Client: The target is a Nudix hydrolase domain-containing protein from Pseudomonas: MDESAREAAHRAASDAEQIAWVDEQDNLLGSLVRADLRERGLIGRGTYIMLFNSAGELCVHRRTLSKAIYPGYWDVAAGGMVQANETYAESAARELEEELGVSGVKLTAHDHFYFEDTGNRLWCSAFSAVWDGPLILQPEEVLEARFIPVEQVMLEIQQKPYCPDSLAALRRYLKAQQSDVAKNT

The starting design is a 65-residue minibinder: MDIFKGKEGKKNARKLIKELEKAHAELLEAIKDLPIKEVIEAHFEIGEAVEEGMIALNKIIRENE

Folding the sequences together gives this model.
């Protein structure tokens, strides 16, 4: 059985990945191995891409059980850790293609914010994109994916475990949409 | 707040993190089958408050290390 060995090798490579290390104001300090950054309680950078189809449905996906954090959780955004030599936008494009097979799309930038839970500190940049083509799922990262209406996502977060960091990105996106409407009055 | 200073502050912040996580999980379980729009929206906003609380409490722990 190669699946277990393949997932273990992918996780080991992910833990050894050189990622951006930043200060509390999101100034780049250098690069560190991903596992060391987490162990030392240091701040990394993350990207979050909310992928919609032209009908306005949001792509939600389920993380593999081998993920270091939130294994098996559902996620409202593709994304990952930013490498020290990448911008947020470059990382977002790379992660979207790697995880969901989506490329050649315009990334619309949204909120930039600090997120923290126990053991994970991140400066985050959120993006959105529109895609009506097929998805090509990375089997080491993504178990399944589907497009559903945002209203259905709101119901699902009550019934299934969803990643809190990407939910933070979605919530900020939705509030900004409401604030833009209120300003026009 | 005096209760969030020094070693006692760190202990209090850790306890509150655990209680906040427990309370949030219990709320999610209690409402998981209630498809009422206003309840769903309030739940999403409660998630925001939990997130902000976690940031503040973890900062207290770091500042008292």
């Amino acid at each position: 059985m190669d699946e277990s060995a393949r997932e273990a090798a992918h996780r080991a490579a992910s833990d050894a990945e050189q990622i951006a290390w930043v200060d509390e104001q999101d100034n780049l300090l250098g690069s560190l191995v991903r596992a060391d950054l987490r162990e030392r309680g240091l701040i990394g950078r993350g990207t979050y891409i909310m992928l919609f189809n032209s009908a306005g449905e949001l792509c939600v996906h389920r993380r593999t059980l081998s993920k270091a954090i939130y294994p098996g959780y559902w996620d409202v955004a593709a994304g990952g850790m930013v490498q020290a030599n990448e911008t947020y936008a470059e990382s977002a494009a790379r992660e979207l293609e790697e995880e969901l097979g989506v490329s050649g799309v315009k990334l619309t930038a949204h909120d930039h914010f600090y997120f923290e839970d126990t053991g994970n500190r991140l400066w985050c940049s959120a993006f959105s994109a529109v895609w009506d083509g097929p998805l090509i799922l990375q089997p080491e990262e993504v178990l399944e994916a589907r497009f559903i209406p945002v209203e259905q996502v709101m119901l699902e977060i009550q019934q299934k475990p969803y990643c809190p960091d990407s939910l933070a990105a979605l919530r900020r996106y939705l509030k900004a949409q409401q604030s833009d409407v209120a300003k026009n009055t | 707040m005096d209760i969030f200073k020094g070693k006692e502050g760190k202990k209090n912040a850790r306890k509150l993190i655990k209680e906040l996580e427990k309370a949030h999980a219990e709320l999610l379980e209690a409402i998981k089958d209630l498809p009422i729009k206003e309840v769903i929206e309030a739940h999403f906003e409660i998630g925001e408050a939990v997130e902000e609380g976690m940031i503040a409490l973890n900062k207290i722990i770091r500042e008292n290390e």

How does it sit?

Consultant: Every structure and binding effect here is a computational judgment of a predicted interface, not a measurement. The binder's second helix makes most of the contacts. Its Ile40, His43 and Phe44 cover a largely nonpolar patch around the target's Met154 and Ile157. Its Glu48 and Glu51 pair with positive charges on another target helix, while its Ile55, Asn58 and Arg62 lie against strands around the target's Glu116. The first helix contributes contacts near the target's Gln158.

Client: What happens with E48K and I55L together?

Consultant: The binder's Glu48 forms a salt bridge with the target's Lys175, and Ile55 rests against target Tyr114 and Glu116. The pair is predicted to be damaging, so the starting design stays. No reliable pose emerges. Setting lysine opposite lysine is a plausible cause, but neither replacement is isolated.

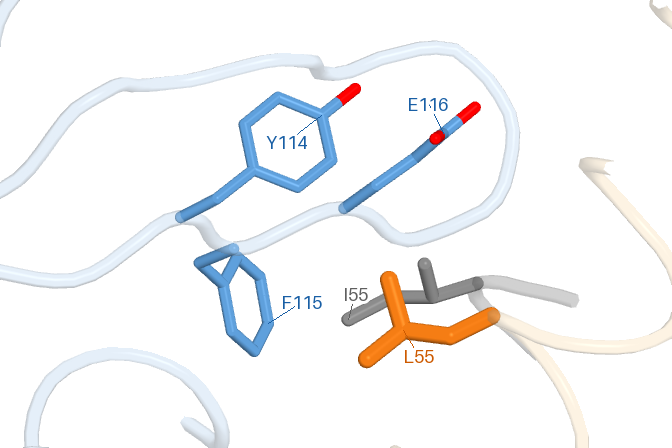
I55L overlaid on the earlier pose near target Tyr114, Phe115 and Glu116, with the old side chain gray, the new one orange and target residues blue. These views use one predicted model apiece and draw its polar contacts as dashes; the text goes by what most predictions agree on, which may be fewer bonds.

Client: And G53A?

Consultant: Gly53, in the binder's second helix, has no consistent contact with the target. The replacement is predicted to be tolerated, but is not kept. Alanine has none either, and its usual advantage in helices brings no evident gain.

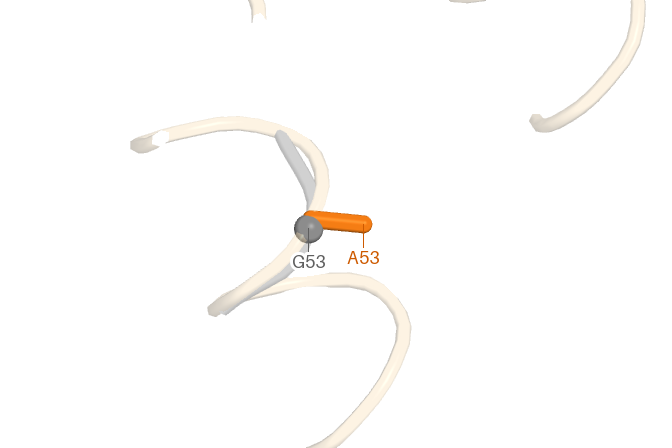
G53A, with no target residue near enough to draw.

Client: What about N58E?

Consultant: The binder's Asn58 lies against the target's Glu116. This variant is predicted to bind worse and is dropped. Its placement is uncertain, but a negative charge probably sits poorly beside the target's acidic Glu116 and Asp117.

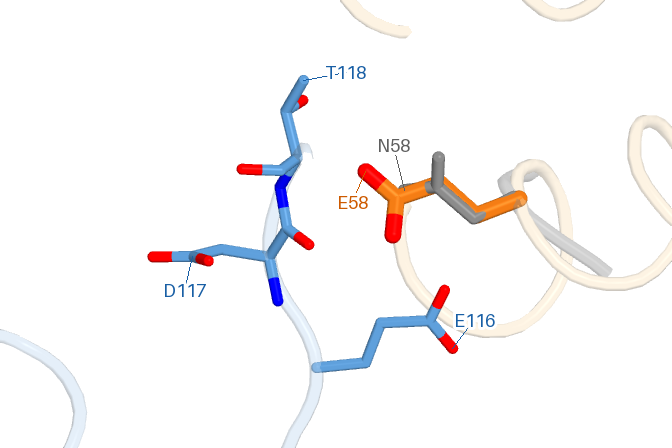
N58E overlaid on the earlier pose, beside target Glu116, Asp117 and Thr118.

Client: How does I40Q fare?

Consultant: The binder's Ile40 touches target Met154, Leu155 and Gln158. Predicted binding is essentially unchanged, and isoleucine stays. Glutamine keeps those neighbors, and the binder's Leu34 gains a backbone hydrogen bond to target Gln158. This spot seems able to accommodate a neutral polar group.

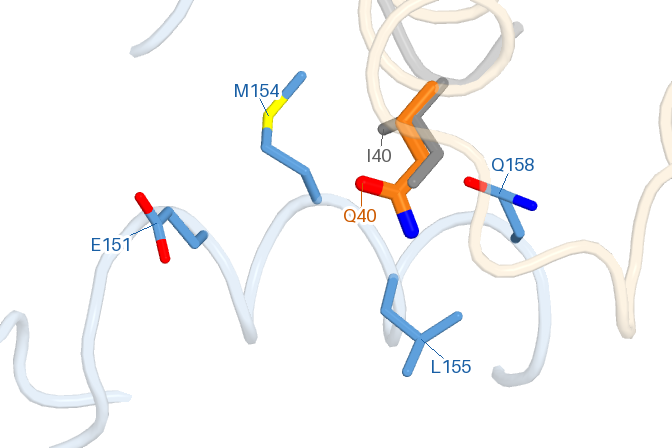
I40Q among target Glu151, Met154, Leu155 and Gln158.

Client: What does I55W do?

Consultant: The binder's Ile55 sits on the target strand at Tyr114 and Glu116. Tryptophan is predicted to be damaging and is set aside. There is no dependable pose to inspect, though its double ring may be too bulky for the space between helix and strand.

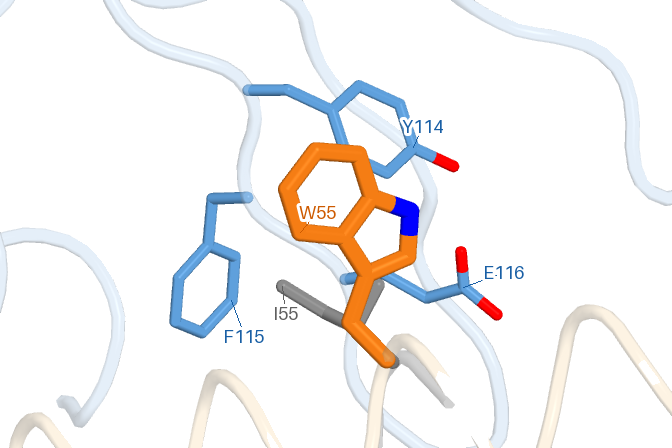
I55W beside target Tyr114, Phe115 and Glu116.

Client: And I31L with R62N?

Consultant: Ile31, in the binder's first helix, contacts target Gln158. The binder's Arg62 makes a salt bridge with target Glu116 and lies against target Arg121 despite their like charges. The variant is predicted to bind worse and is not kept. Its pose is unresolved. Short, neutral asparagine would forfeit the salt bridge, although I31L may also contribute.

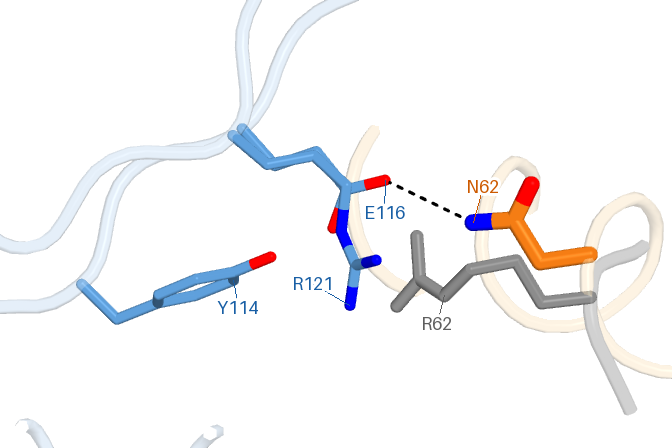
R62N near target Tyr114, Glu116 and Arg121.

Client: What about L34N with R62E?

Consultant: Leu34, in the binder's loop, grazes target Gln158, while Arg62 pairs with target Glu116. Together the replacements are predicted to be damaging, and the starting design stands. The variant cannot be placed reliably. Glutamate could attract the target's Arg121 but repel its Glu116; that repulsion, the loop change or both may be responsible.

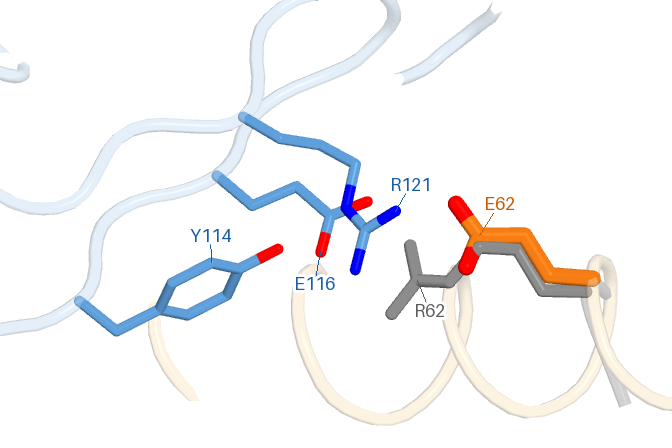
R62E overlaid on the earlier pose, near target Tyr114, Glu116 and Arg121.

Client: How does E21Q compare?

Consultant: Glu21, in the binder's first helix, only brushes target Thr118. Glutamine is predicted to be tolerated and is not adopted. It keeps that faint contact, suggesting the charge matters little. Elsewhere, the binder's Glu45 gains a salt bridge to target Lys175, and its Lys32 loses a backbone hydrogen bond to target Gln159.

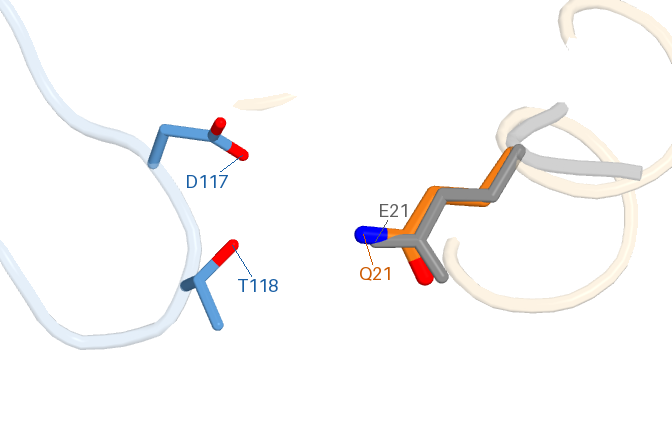
E21Q near target Asp117 and Thr118.

Client: And N58L?

Consultant: The binder's Asn58 meets the target strand at Glu116. Leucine is predicted to be strongly advantageous, making this the best design so far. Leu58 spreads across target Glu116, Asp117 and Thr118, and the pose shifts. The binder's Ile36 gains contact with target Glu151, and His43 with target Met154. Meanwhile, binder Ile40 leaves target Leu155 and Gln158, and binder Lys32 loses its backbone hydrogen bond. Even polar residues offer carbon surfaces, and leucine probably covers these without bringing another charge to an acidic stretch.

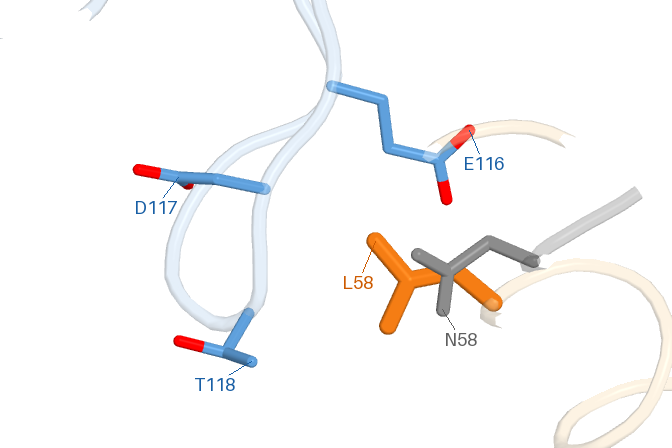
N58L against target Glu116, Asp117 and Thr118.

Client: What does I36E do to that design?

Consultant: Ile36, early in the binder's second helix, touches target Glu151 and Met154. The variant is predicted to bind worse and is dropped. Glu36 still meets Glu151 but loses Met154, so the likely cost is exchanging nonpolar contact for two neighboring negative charges.

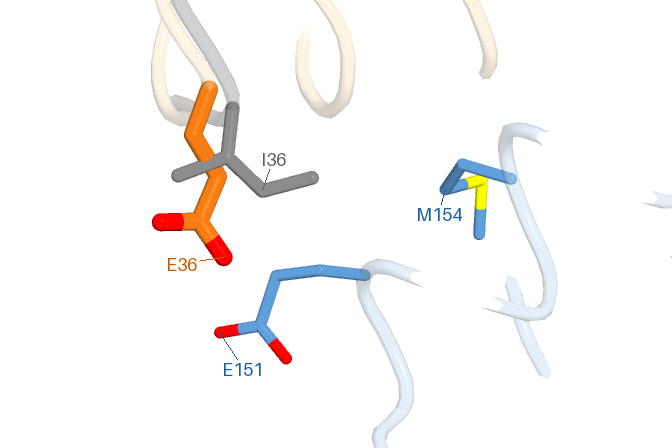
I36E beside target Glu151 and Met154.

Client: And I36E together with F44I?

Consultant: The binder's Ile36 again starts against target Glu151 and Met154, while Phe44, in the shifted pose, lies on target Arg171, Arg172 and Lys175. This pair is predicted to bind better, and both join N58L in the best design so far. Ile44 contacts target Arg171, Leu174 and Lys175, while Glu36 still faces a like charge. Since I36E alone is unfavorable, the gain points to F44I, perhaps because the smaller, branched side chain fits better beside Leu174.

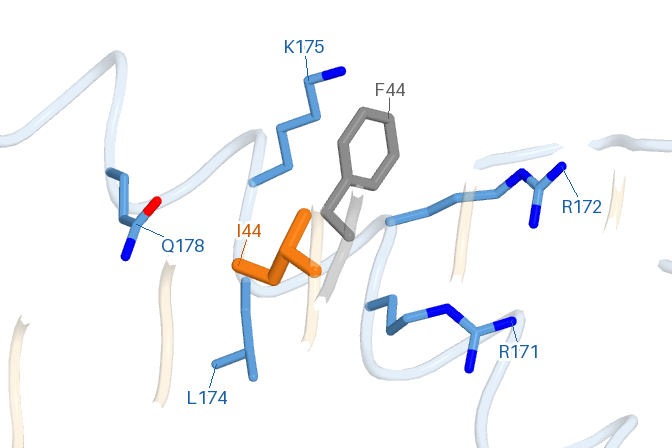
F44I among target Arg171, Arg172, Leu174 and Lys175.

Client: What about I17T with V39L?

Consultant: The binder's Ile17 and Val39 make only glancing contact with target Thr118 and Met154, respectively. The pair is predicted to be neutral and is not carried forward. Thr17 has no stable contact, while Leu39 reaches target Met154 and Leu155. These may be minor changes, or they may offset each other.

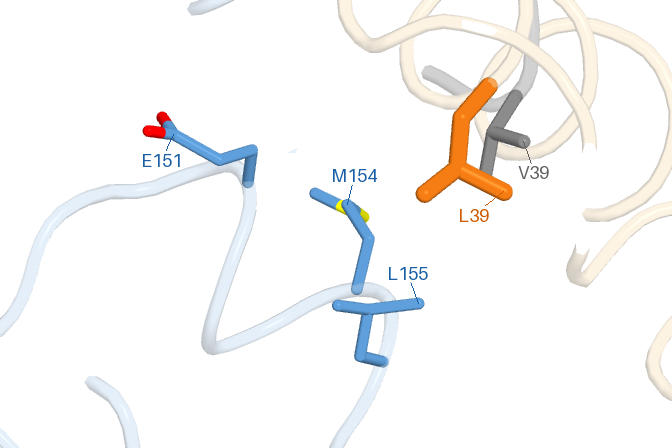
V39L near target Glu151, Met154 and Leu155.

Client: How do L28A and R62K fare together?

Consultant: Leu28, in the binder's first helix, has a backbone hydrogen bond with target Gln158, and Arg62 contacts target Glu116 and Arg121. The variant is predicted to bind far worse and is discarded. No trustworthy pose results. Lysine keeps the charge but lacks arginine's broad, flat tip, and alanine may weaken the packing that positions the first helix. Either could matter.

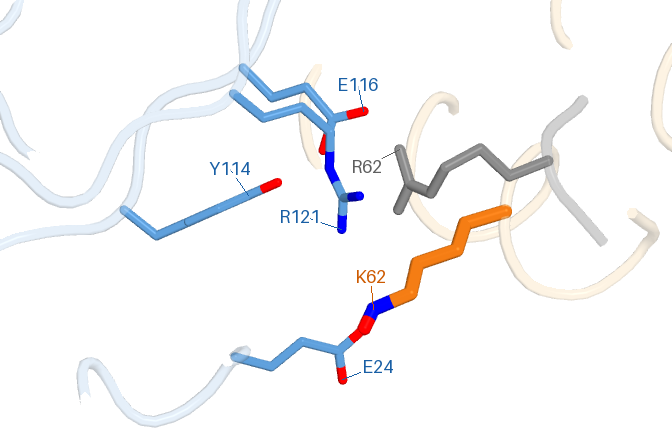
R62K near target Tyr114, Glu116 and Arg121.

Client: And E51Y with M54F?

Consultant: The binder's Glu51 touches target Phe115 and forms salt bridges with target Arg171 and Arg172; its Met54 rests on target Asp117. These replacements are predicted to be severely damaging, and neither is kept. The binding arrangement becomes uncertain. Removing the arginines' charge partner is a likely cause, though two new rings could also crowd the interface.

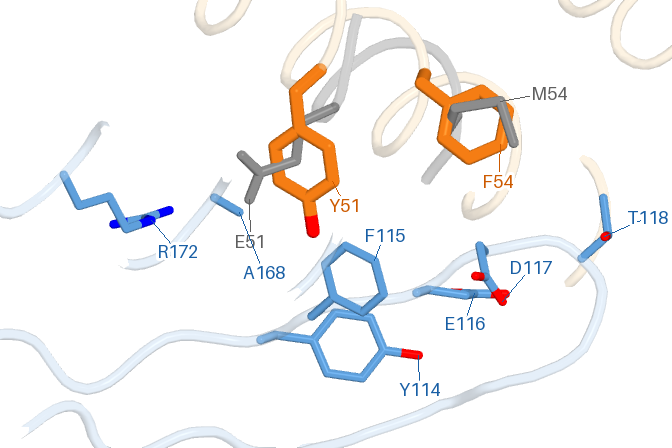
E51Y and M54F near target Phe115, Asp117 and Arg172.

Client: What happens with I40K?

Consultant: The binder's Ile40 now lies against target Glu151. Lysine is predicted to be highly damaging, so isoleucine remains. There is no reliable pose, and the earlier contact does not explain the result, since lysine might have paired with that glutamate. A nearby opposite charge is no guarantee of a gain.

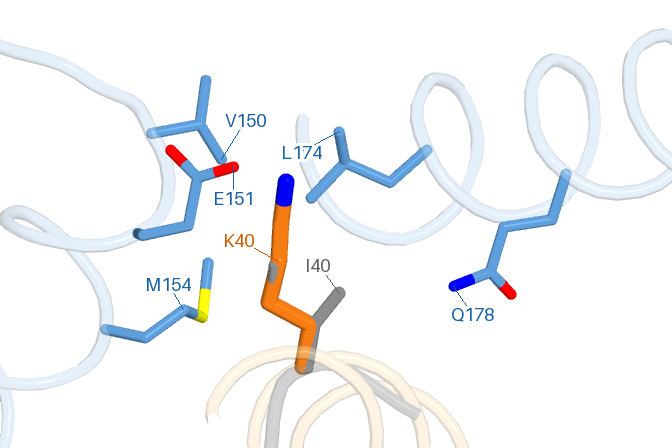
I40K overlaid on the earlier pose, near target Glu151, Met154 and Leu174.

Client: And L58V?

Consultant: The binder's Leu58 covers target Glu116, Asp117 and Thr118. Valine is predicted to be tolerated, though leucine is retained. Val58 touches the same residues; the binder's Ile17 gains contact with target Thr118, and its Glu51 loses target Phe115. A smaller aliphatic side chain apparently does much the same job.

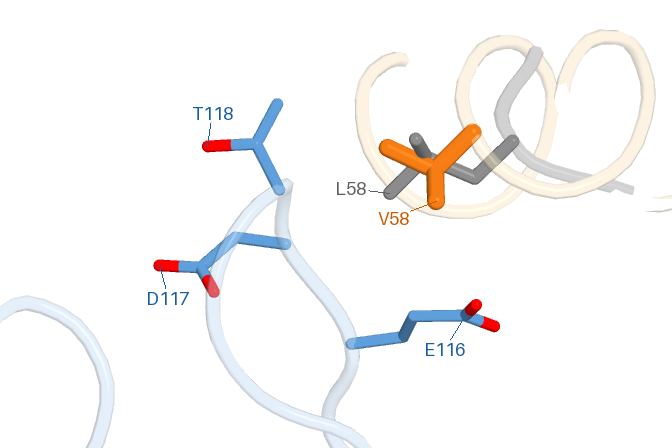
L58V against target Glu116, Asp117 and Thr118.

Client: What about K32L with R62N?

Consultant: The binder's Lys32 skims target Leu155 and Gln158, while Arg62 holds its salt bridge to target Glu116. Predicted binding is far worse, and the variant is dropped. It has no dependable placement. Another setback involving Arg62 suggests that arginine matters, although each comes with a second replacement.

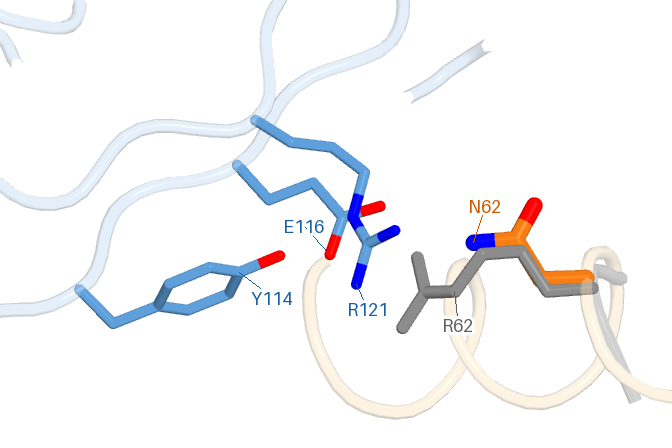
R62N overlaid on the earlier pose, near target Tyr114, Glu116 and Arg121.

Client: How about I55Y with L58Y?

Consultant: The binder's Ile55 touches target Tyr114, and Leu58 spans target Glu116 through Thr118. The pair is predicted to be damaging and is not adopted. Tyr55 forms a hydrogen bond to the backbone of target Tyr114 and contacts target Phe115 and Glu116. Tyr58 keeps leucine's neighbors, while binder Glu51 loses target Phe115. The rings may disturb the helix's seating despite the added hydrogen bond.

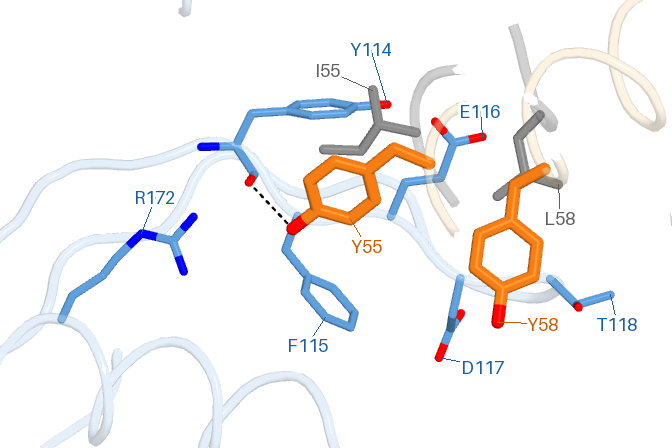
I55Y and L58Y along target Tyr114 through Thr118.

Client: Which design comes out best overall?

Consultant: The one carrying I36E, F44I and N58L, which has a confidently modelled interface and is predicted to bind far better than the start: MDIFKGKEGKKNARKLIKELEKAHAELLEAIKDLPEKEVIEAHIEIGEAVEEGMIALLKIIRENE

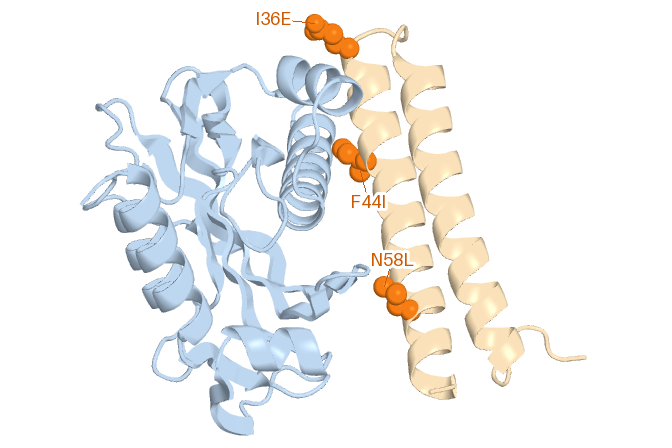
The final complex, with the target pale blue, the binder pale orange and the I36E, F44I and N58L side chains as orange spheres.

Client: So what does this target want from a binder?

Consultant: The predictions favor a helix that combines modest aliphatic side chains with well-placed charges. The clearest preferences are leucine or valine at binder position 58, over target Glu116 through Thr118, and isoleucine at 44, beside target Leu174. The binder's Ile55 on target Tyr114 and His43 on target Met154 and Ile157 add further packing.

They also favor keeping the binder's Glu48 opposite target Lys175, Glu51 opposite target Arg171 and Arg172, and Arg62 opposite target Glu116, although that evidence comes from paired replacements. They argue against glutamate at binder position 58, lysine at 40 and large aromatic rings at 55. The binder's Glu36 is no feature to copy on its own merits: it comes along with F44I, and alone it is predicted to weaken binding.